A protein surface that mixes oily side chains with charged ones poses a problem of placement. A binder has to cover the nonpolar parts without crowding them, and any polar group it strips of water needs a new partner. The site considered here, formed from helices and strands, belongs to a PqqD family peptide modification chaperone from Halomonas, and the sequence may represent one domain of that protein.

Target sequence: MQKQLDISCCVQRAVSPLSSQVGDDLVLLSVERGMYYGVPVVGRRIWELMDKQVAISAICDQLMREFTVDRDTCENQVLDFIGQLEEEKLVKLVVSI

The starting binder was a nanobody: EVQLVESGGGLVQAGGSLRLSCAASGSISSDNAMGWYRQAPGKQRVVVASIRSGGSSEYSNSVKGRFTISRDNAKNTVYLQMNSLKPEDTAVYYCWLRKTPFLYYWGQGTQVTVSS

Every structure was a computer model and every binding outcome a prediction drawn from it, with nothing measured. Residues are numbered sequentially along each chain, not by an antibody scheme. Each candidate changed the template, meaning the best binder so far. The first template could not be placed on the target with confidence.

With phenylalanine 102 changed to isoleucine, in the binder's CDR3 loop, predicted binding dropped. An aromatic ring gave way to a smaller, branched side chain, but neither version had a reliable placement, so no contact could explain the loss.

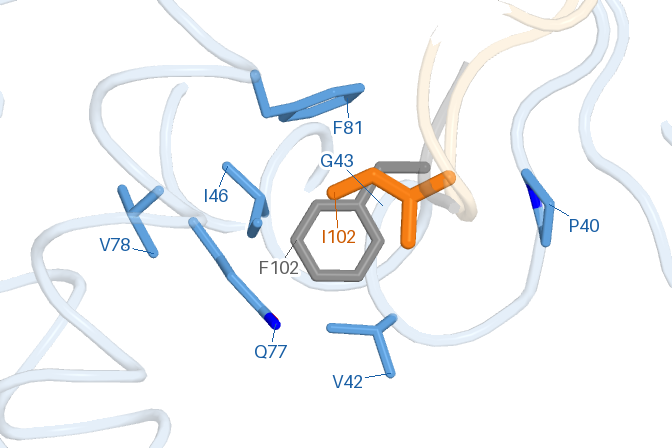
Phenylalanine 102 to isoleucine near target Pro40, Val42 and Phe81, with the old side chain gray, the new one orange and target residues blue. In every panel, a dashed line is a polar contact in that particular model; the text follows the consensus of the predictions, so the two can differ.

The candidate with leucine 103 changed to isoleucine, also in CDR3, was expected to lose affinity. These isomers differ only in where they branch. Shape may therefore have mattered, although the binder's position remained uncertain.

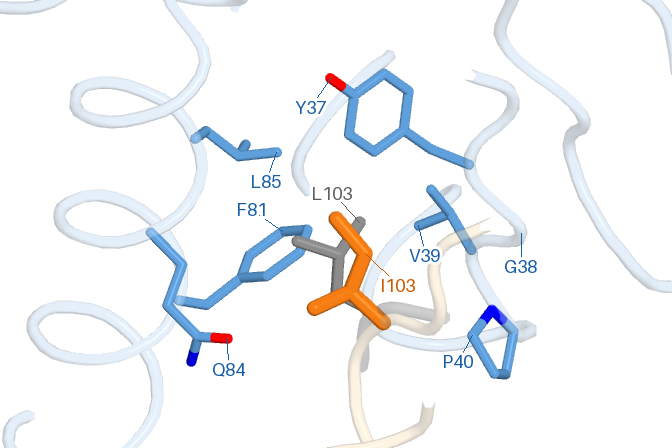
Leucine 103 to isoleucine, with target Tyr37, Phe81 and Leu85.

For serine 27 to threonine in CDR1, combined with tyrosine 104 to arginine in CDR3, the prediction was weaker binding. One change added a methyl group and the other a positive charge. Their effects could not be separated, and no trustworthy complex emerged.

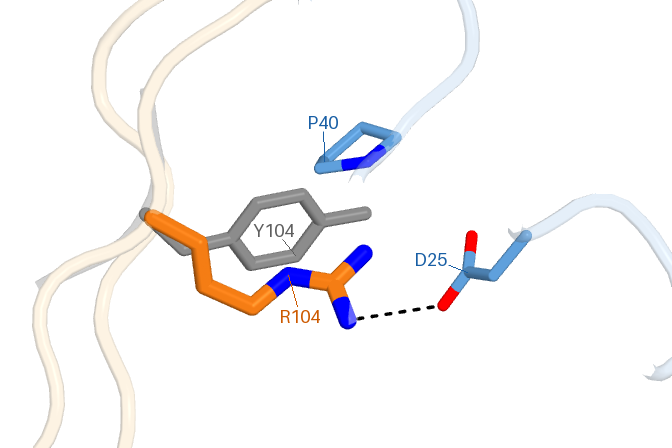
Tyrosine 104 to arginine near target Asp25 and Pro40, with the old binder overlaid on the new pose.

Changing leucine 103 to glutamine compromised the computed affinity. An amide is costlier to bury than a hydrocarbon, but without a settled placement that explanation was only a guess.

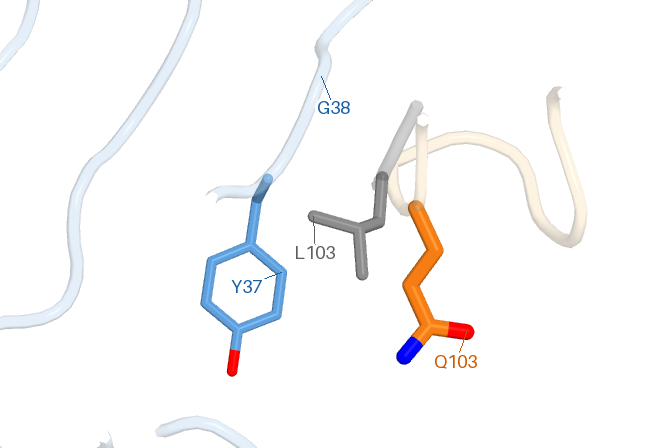
Leucine 103 to glutamine near target Tyr37 and Gly38, with the old binder overlaid on the new pose.

Serine 27 to asparagine was probably neutral, according to the models. One small polar residue replaced another, the placement stayed unresolved, and the template was kept.

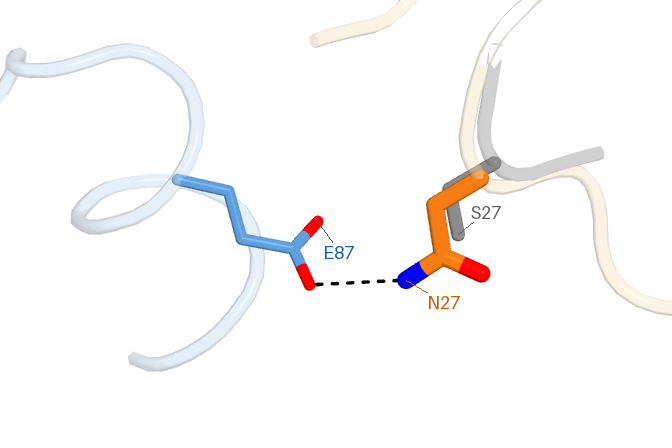
Serine 27 to asparagine, with target Glu87.

With proline 101 changed to alanine in CDR3, predicted binding stayed about level. Removing the ring should have loosened the backbone, but the binder still had no dependable position, and proline was retained.

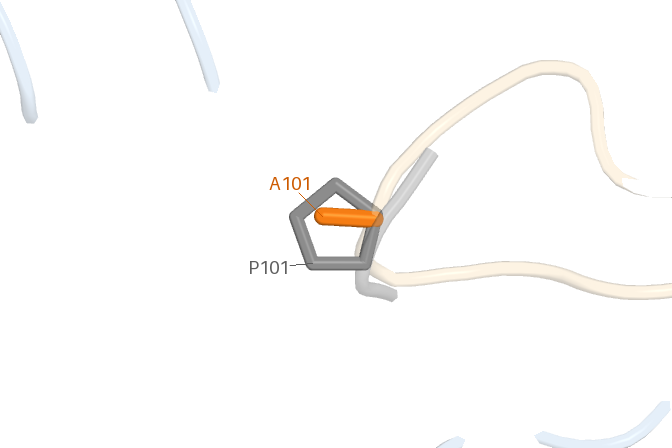
Proline 101 to alanine, with no target residue close enough to be drawn.

The candidate with tyrosine 105 changed to methionine, in CDR3, was expected to gain affinity. A defined complex now appeared, with binder Met105 lying against target Met35, Tyr37 and Glu88. A slender, flexible side chain plausibly fitted among them better than a rigid ring. This candidate became the template.

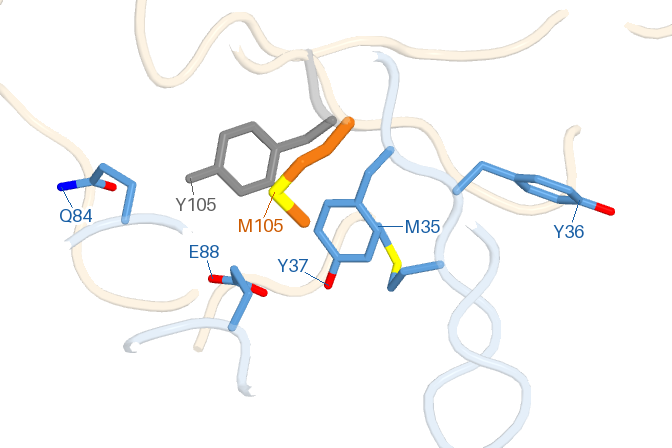
Tyrosine 105 to methionine, with target Met35, Tyr37 and Glu88.

For methionine 34 to arginine in CDR1, together with tyrosine 104 to isoleucine, the prediction was improved binding. Binder residue 34 made no lasting contact in either form. Residue 104 kept its backbone hydrogen bond to the backbone of target Gly38, a bond that needs no particular side chain. Elsewhere, binder Gln3 reached target Met35, while binder Lys99 lost its contact and salt bridge with target Glu88. These shifts did not clearly explain the gain, and neither change could be credited alone. Both were carried forward.

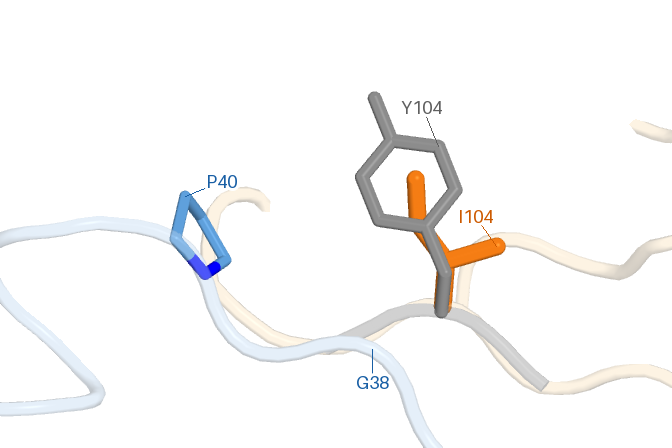
Tyrosine 104 to isoleucine, with target Gly38 and Pro40.

Changing methionine 105 back to tyrosine severely compromised the computed affinity. Methionine had rested on target Met35, Tyr37 and Glu88, whereas tyrosine left the whole binder without a reliable placement. Methionine's advantage thus held in a second background, supporting the idea that this spot accommodated the ring poorly.

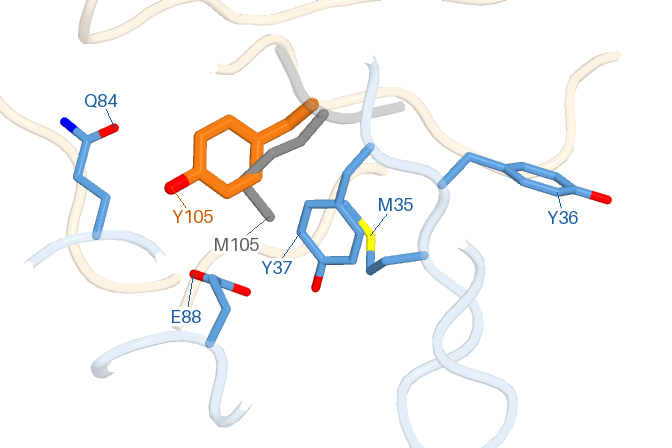
Methionine 105 to tyrosine, with target Met35, Tyr37 and Glu88.

Phenylalanine 102 to leucine probably made a better binder, according to the models. The ring had touched target Val42, Gly43, Gln77 and Phe81. Leucine kept Val42 and Phe81, left Gly43 and Gln77, and picked up Pro40, while binder Met105 slipped off target Met35. A compact hydrocarbon apparently suited this nonpolar patch, though the earlier isoleucine result suggested that branching also mattered. Leu102 joined the template.

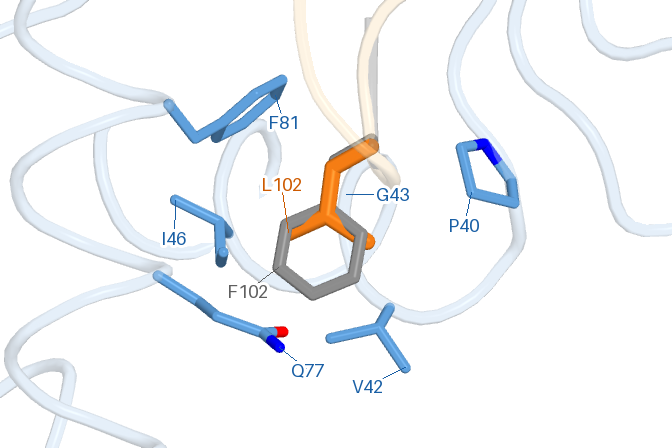
Phenylalanine 102 to leucine, with target Pro40, Val42 and Phe81.

With leucine 102 changed to tyrosine, predicted binding fell. Tyrosine kept target Pro40 and Phe81 and lay against Gln77, hydrogen bonding to it, but lost Val42. Binder Lys99 also gained a salt bridge to target Glu87, and binder Met105 returned to target Met35. The new polar bonds seemingly did not repay the loss of leucine's fit.

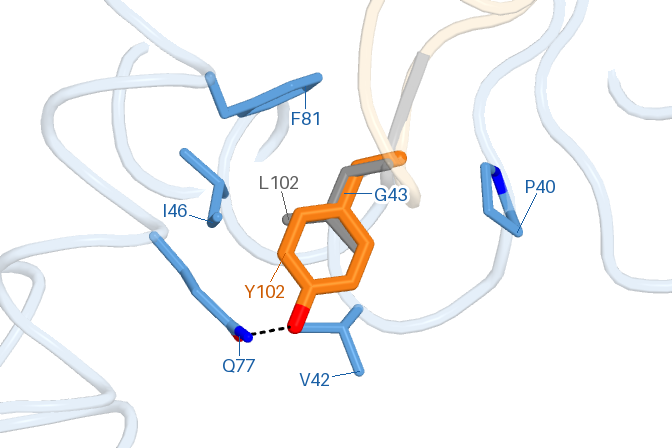
Leucine 102 to tyrosine, with target Pro40, Gln77 and Phe81.

The candidate with leucine 102 changed to arginine was expected to lose affinity. Arginine touched the same target residues as leucine, Pro40, Val42 and Phe81, and added a hydrogen bond to Gln77. Binder Val2 met target Glu88, and binder Met105 again met target Met35. Since the contacts alone did not account for the loss, a likely cost was holding a charge beside nonpolar surface.

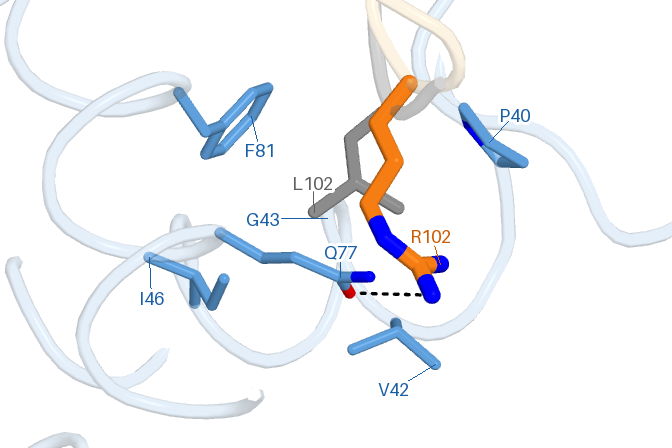
Leucine 102 to arginine, with target Pro40, Val42, Gln77 and Phe81.

For leucine 103 to phenylalanine, the prediction was much weaker binding. Leucine had sat against target Tyr37, Phe81 and Leu85. The ring kept these neighbors and also reached Gln84, Glu88 and Leu90, while binder Met105 regained target Met35. Touching more of the target need not mean fitting it better, and the ring may have been too bulky for a space that suited leucine.

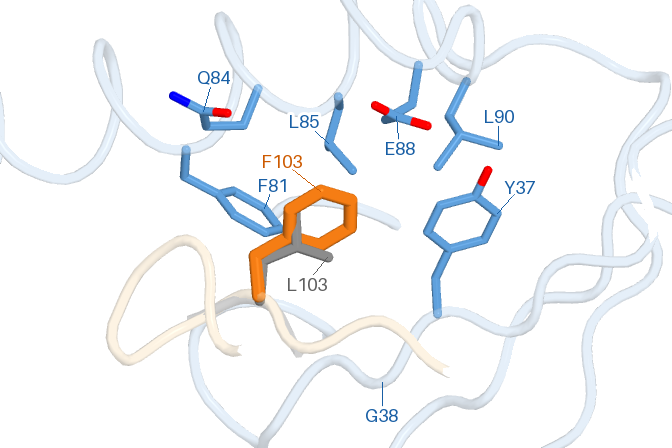
Leucine 103 to phenylalanine, with target Tyr37, Phe81, Leu85 and Leu90.

Changing leucine 102 to asparagine reduced the computed affinity. Asparagine is close to leucine in shape but polar, and it lost target Pro40 and Val42, keeping only Phe81. Binder Val2 gained target Glu88, binder Met105 gained target Met35, and binder Lys99 formed a salt bridge with target Glu87. These additions apparently could not make up for the poorer nonpolar cover.

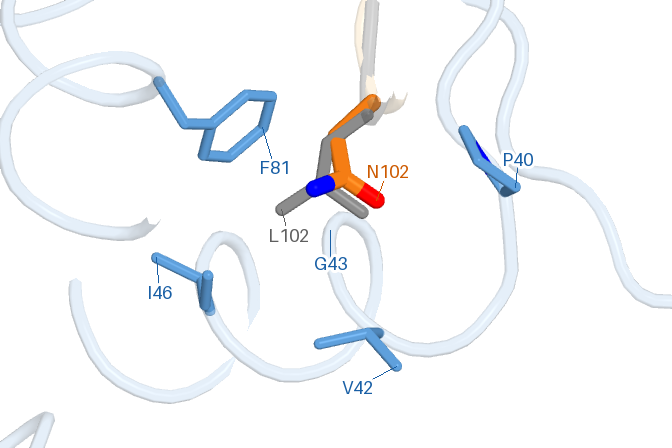
Leucine 102 to asparagine, with target Pro40, Val42 and Phe81.

Serine 27 to asparagine, tried again in this template, was predicted to be about neutral. Both residues hydrogen bonded to target Glu87, so either seemed able to fill the role. Serine stayed.

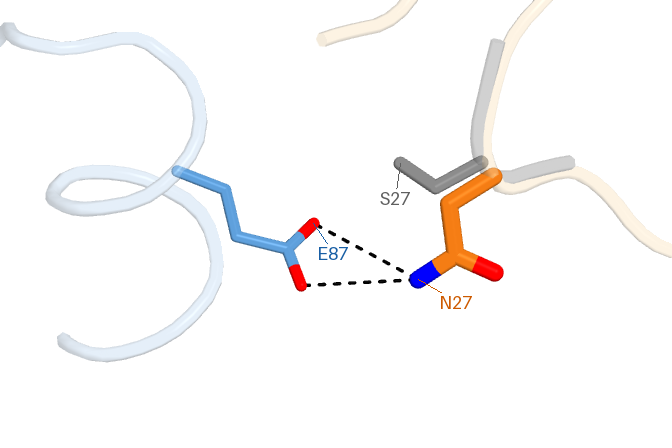
Serine 27 to asparagine beside target Glu87.

With lysine 99 changed to alanine in CDR3, predicted binding rose. Lysine had touched target Gln84 and hydrogen bonded to it, whereas alanine kept only the touch. Binder Gln108 also lost a hydrogen bond to the backbone of target Gly34. In exchange, binder Pro101 settled against target Gln77, Leu103 against target Gln84, and Met105 against target Met35. Trimming the long, charged side chain may have let the loop sit closer. Ala99 entered the template.

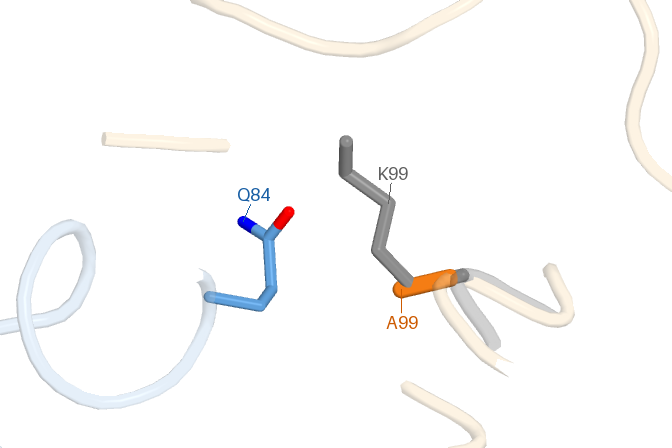
Lysine 99 to alanine, with target Gln84.

The candidate with proline 101 changed to glycine was expected to lose affinity. Proline had leaned on target Gln77, and glycine held no stable contact. Losing that contact and freeing the backbone could both have contributed. Alanine's earlier neutrality was no contradiction, since that binder had no defined interface to disturb.

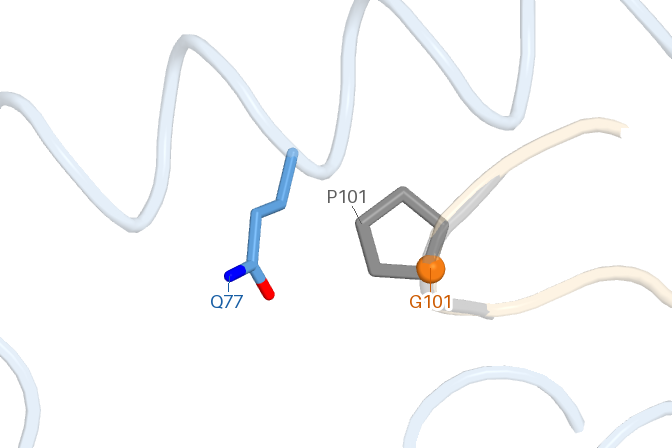
Proline 101 to glycine, with target Gln77.

For leucine 102 to serine, paired with isoleucine 104 to tyrosine, the prediction was far weaker binding. In this template Leu102 touched target Val42 and Phe81, and serine kept only Phe81. Tyr104 preserved the backbone bond to target Gly38 and added contact with Pro40. Binder Pro101 left target Gln77, while binder Met105 gained target Gln84. The loss resembled that seen with other polar residues at 102, but could not be assigned to either change alone.

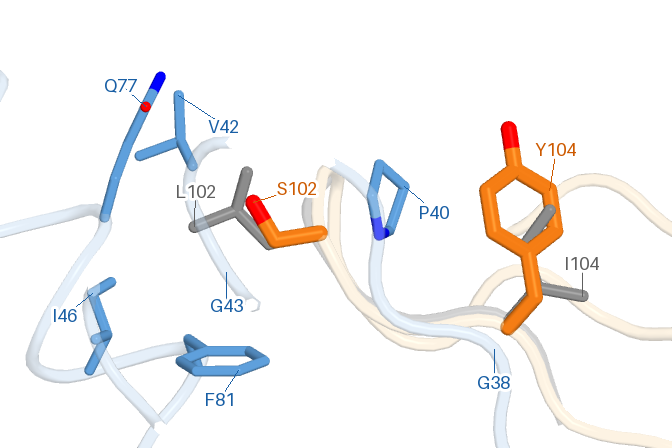
Leucine 102 to serine and isoleucine 104 to tyrosine, with target Gly38, Pro40, Val42 and Phe81.

Changing leucine 103 to arginine sharply lowered the computed affinity. Leucine had nestled among target Tyr37, Phe81, Gln84 and Leu85, and with arginine the binder could no longer be positioned confidently. A long, charged side chain was presumably a poor match for this largely nonpolar space.

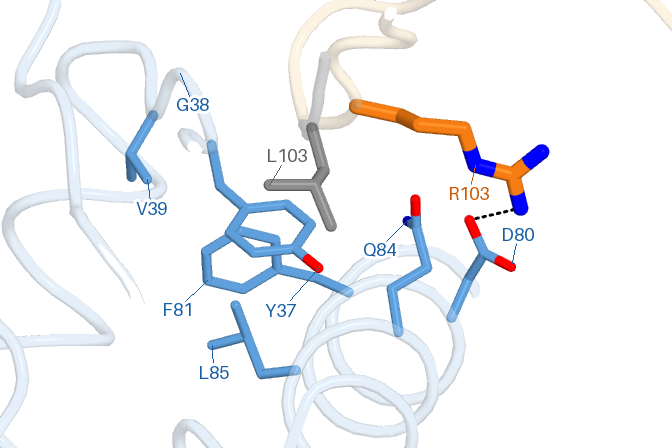
Leucine 103 to arginine, with target Tyr37, Phe81, Gln84 and Leu85.

The best design overall carried Arg34, Ala99, Leu102, Ile104 and Met105. It was predicted to bind far better than the starting nanobody, with a confidently modelled interface.

Final sequence: EVQLVESGGGLVQAGGSLRLSCAASGSISSDNARGWYRQAPGKQRVVVASIRSGGSSEYSNSVKGRFTISRDNAKNTVYLQMNSLKPEDTAVYYCWLRATPLLIMWGQGTQVTVSS

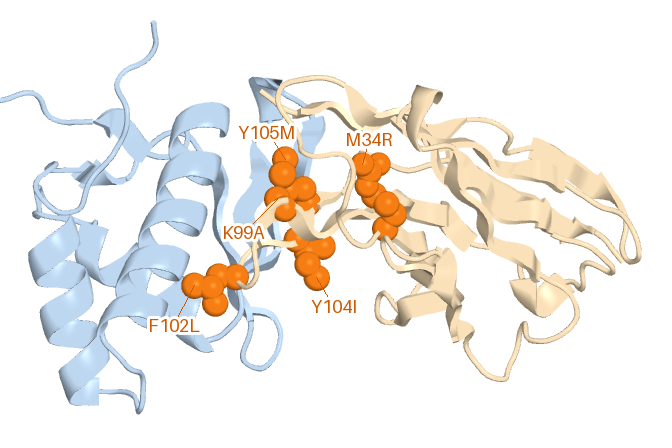
The final complex, with the target pale blue, the binder pale orange and the side chains that differ from the start as orange spheres.

The predictions favored a CDR3 built around medium-sized nonpolar side chains. That meant leucine at 102 against target Val42 and Phe81, leucine at 103 against target Tyr37, Phe81, Gln84 and Leu85, and methionine at 105 against target Met35, Tyr37 and Glu88. Alanine was preferred to lysine at 99, beside target Gln84, and proline to glycine at 101, beside target Gln77.

Binder Ile104 and Trp106 made backbone hydrogen bonds to target Gly38 and Tyr36, respectively, although isoleucine's own merit was never isolated. Other modelled contacts went untested. Binder Thr100 lay against target Asp80 and Phe81, binder Trp106 covered target Val27 and Tyr36 through Gly38, and binder Glu1 formed salt bridges with target Arg33 and Lys89.

The predictions argued against the aromatic rings tried at 102, 103 and 105, against polar or charged residues at 102 and 103, and against isoleucine at those two positions, though that was tested only before the complex was defined. On this target they favored a close nonpolar fit over added bulk or extra side-chain hydrogen bonds.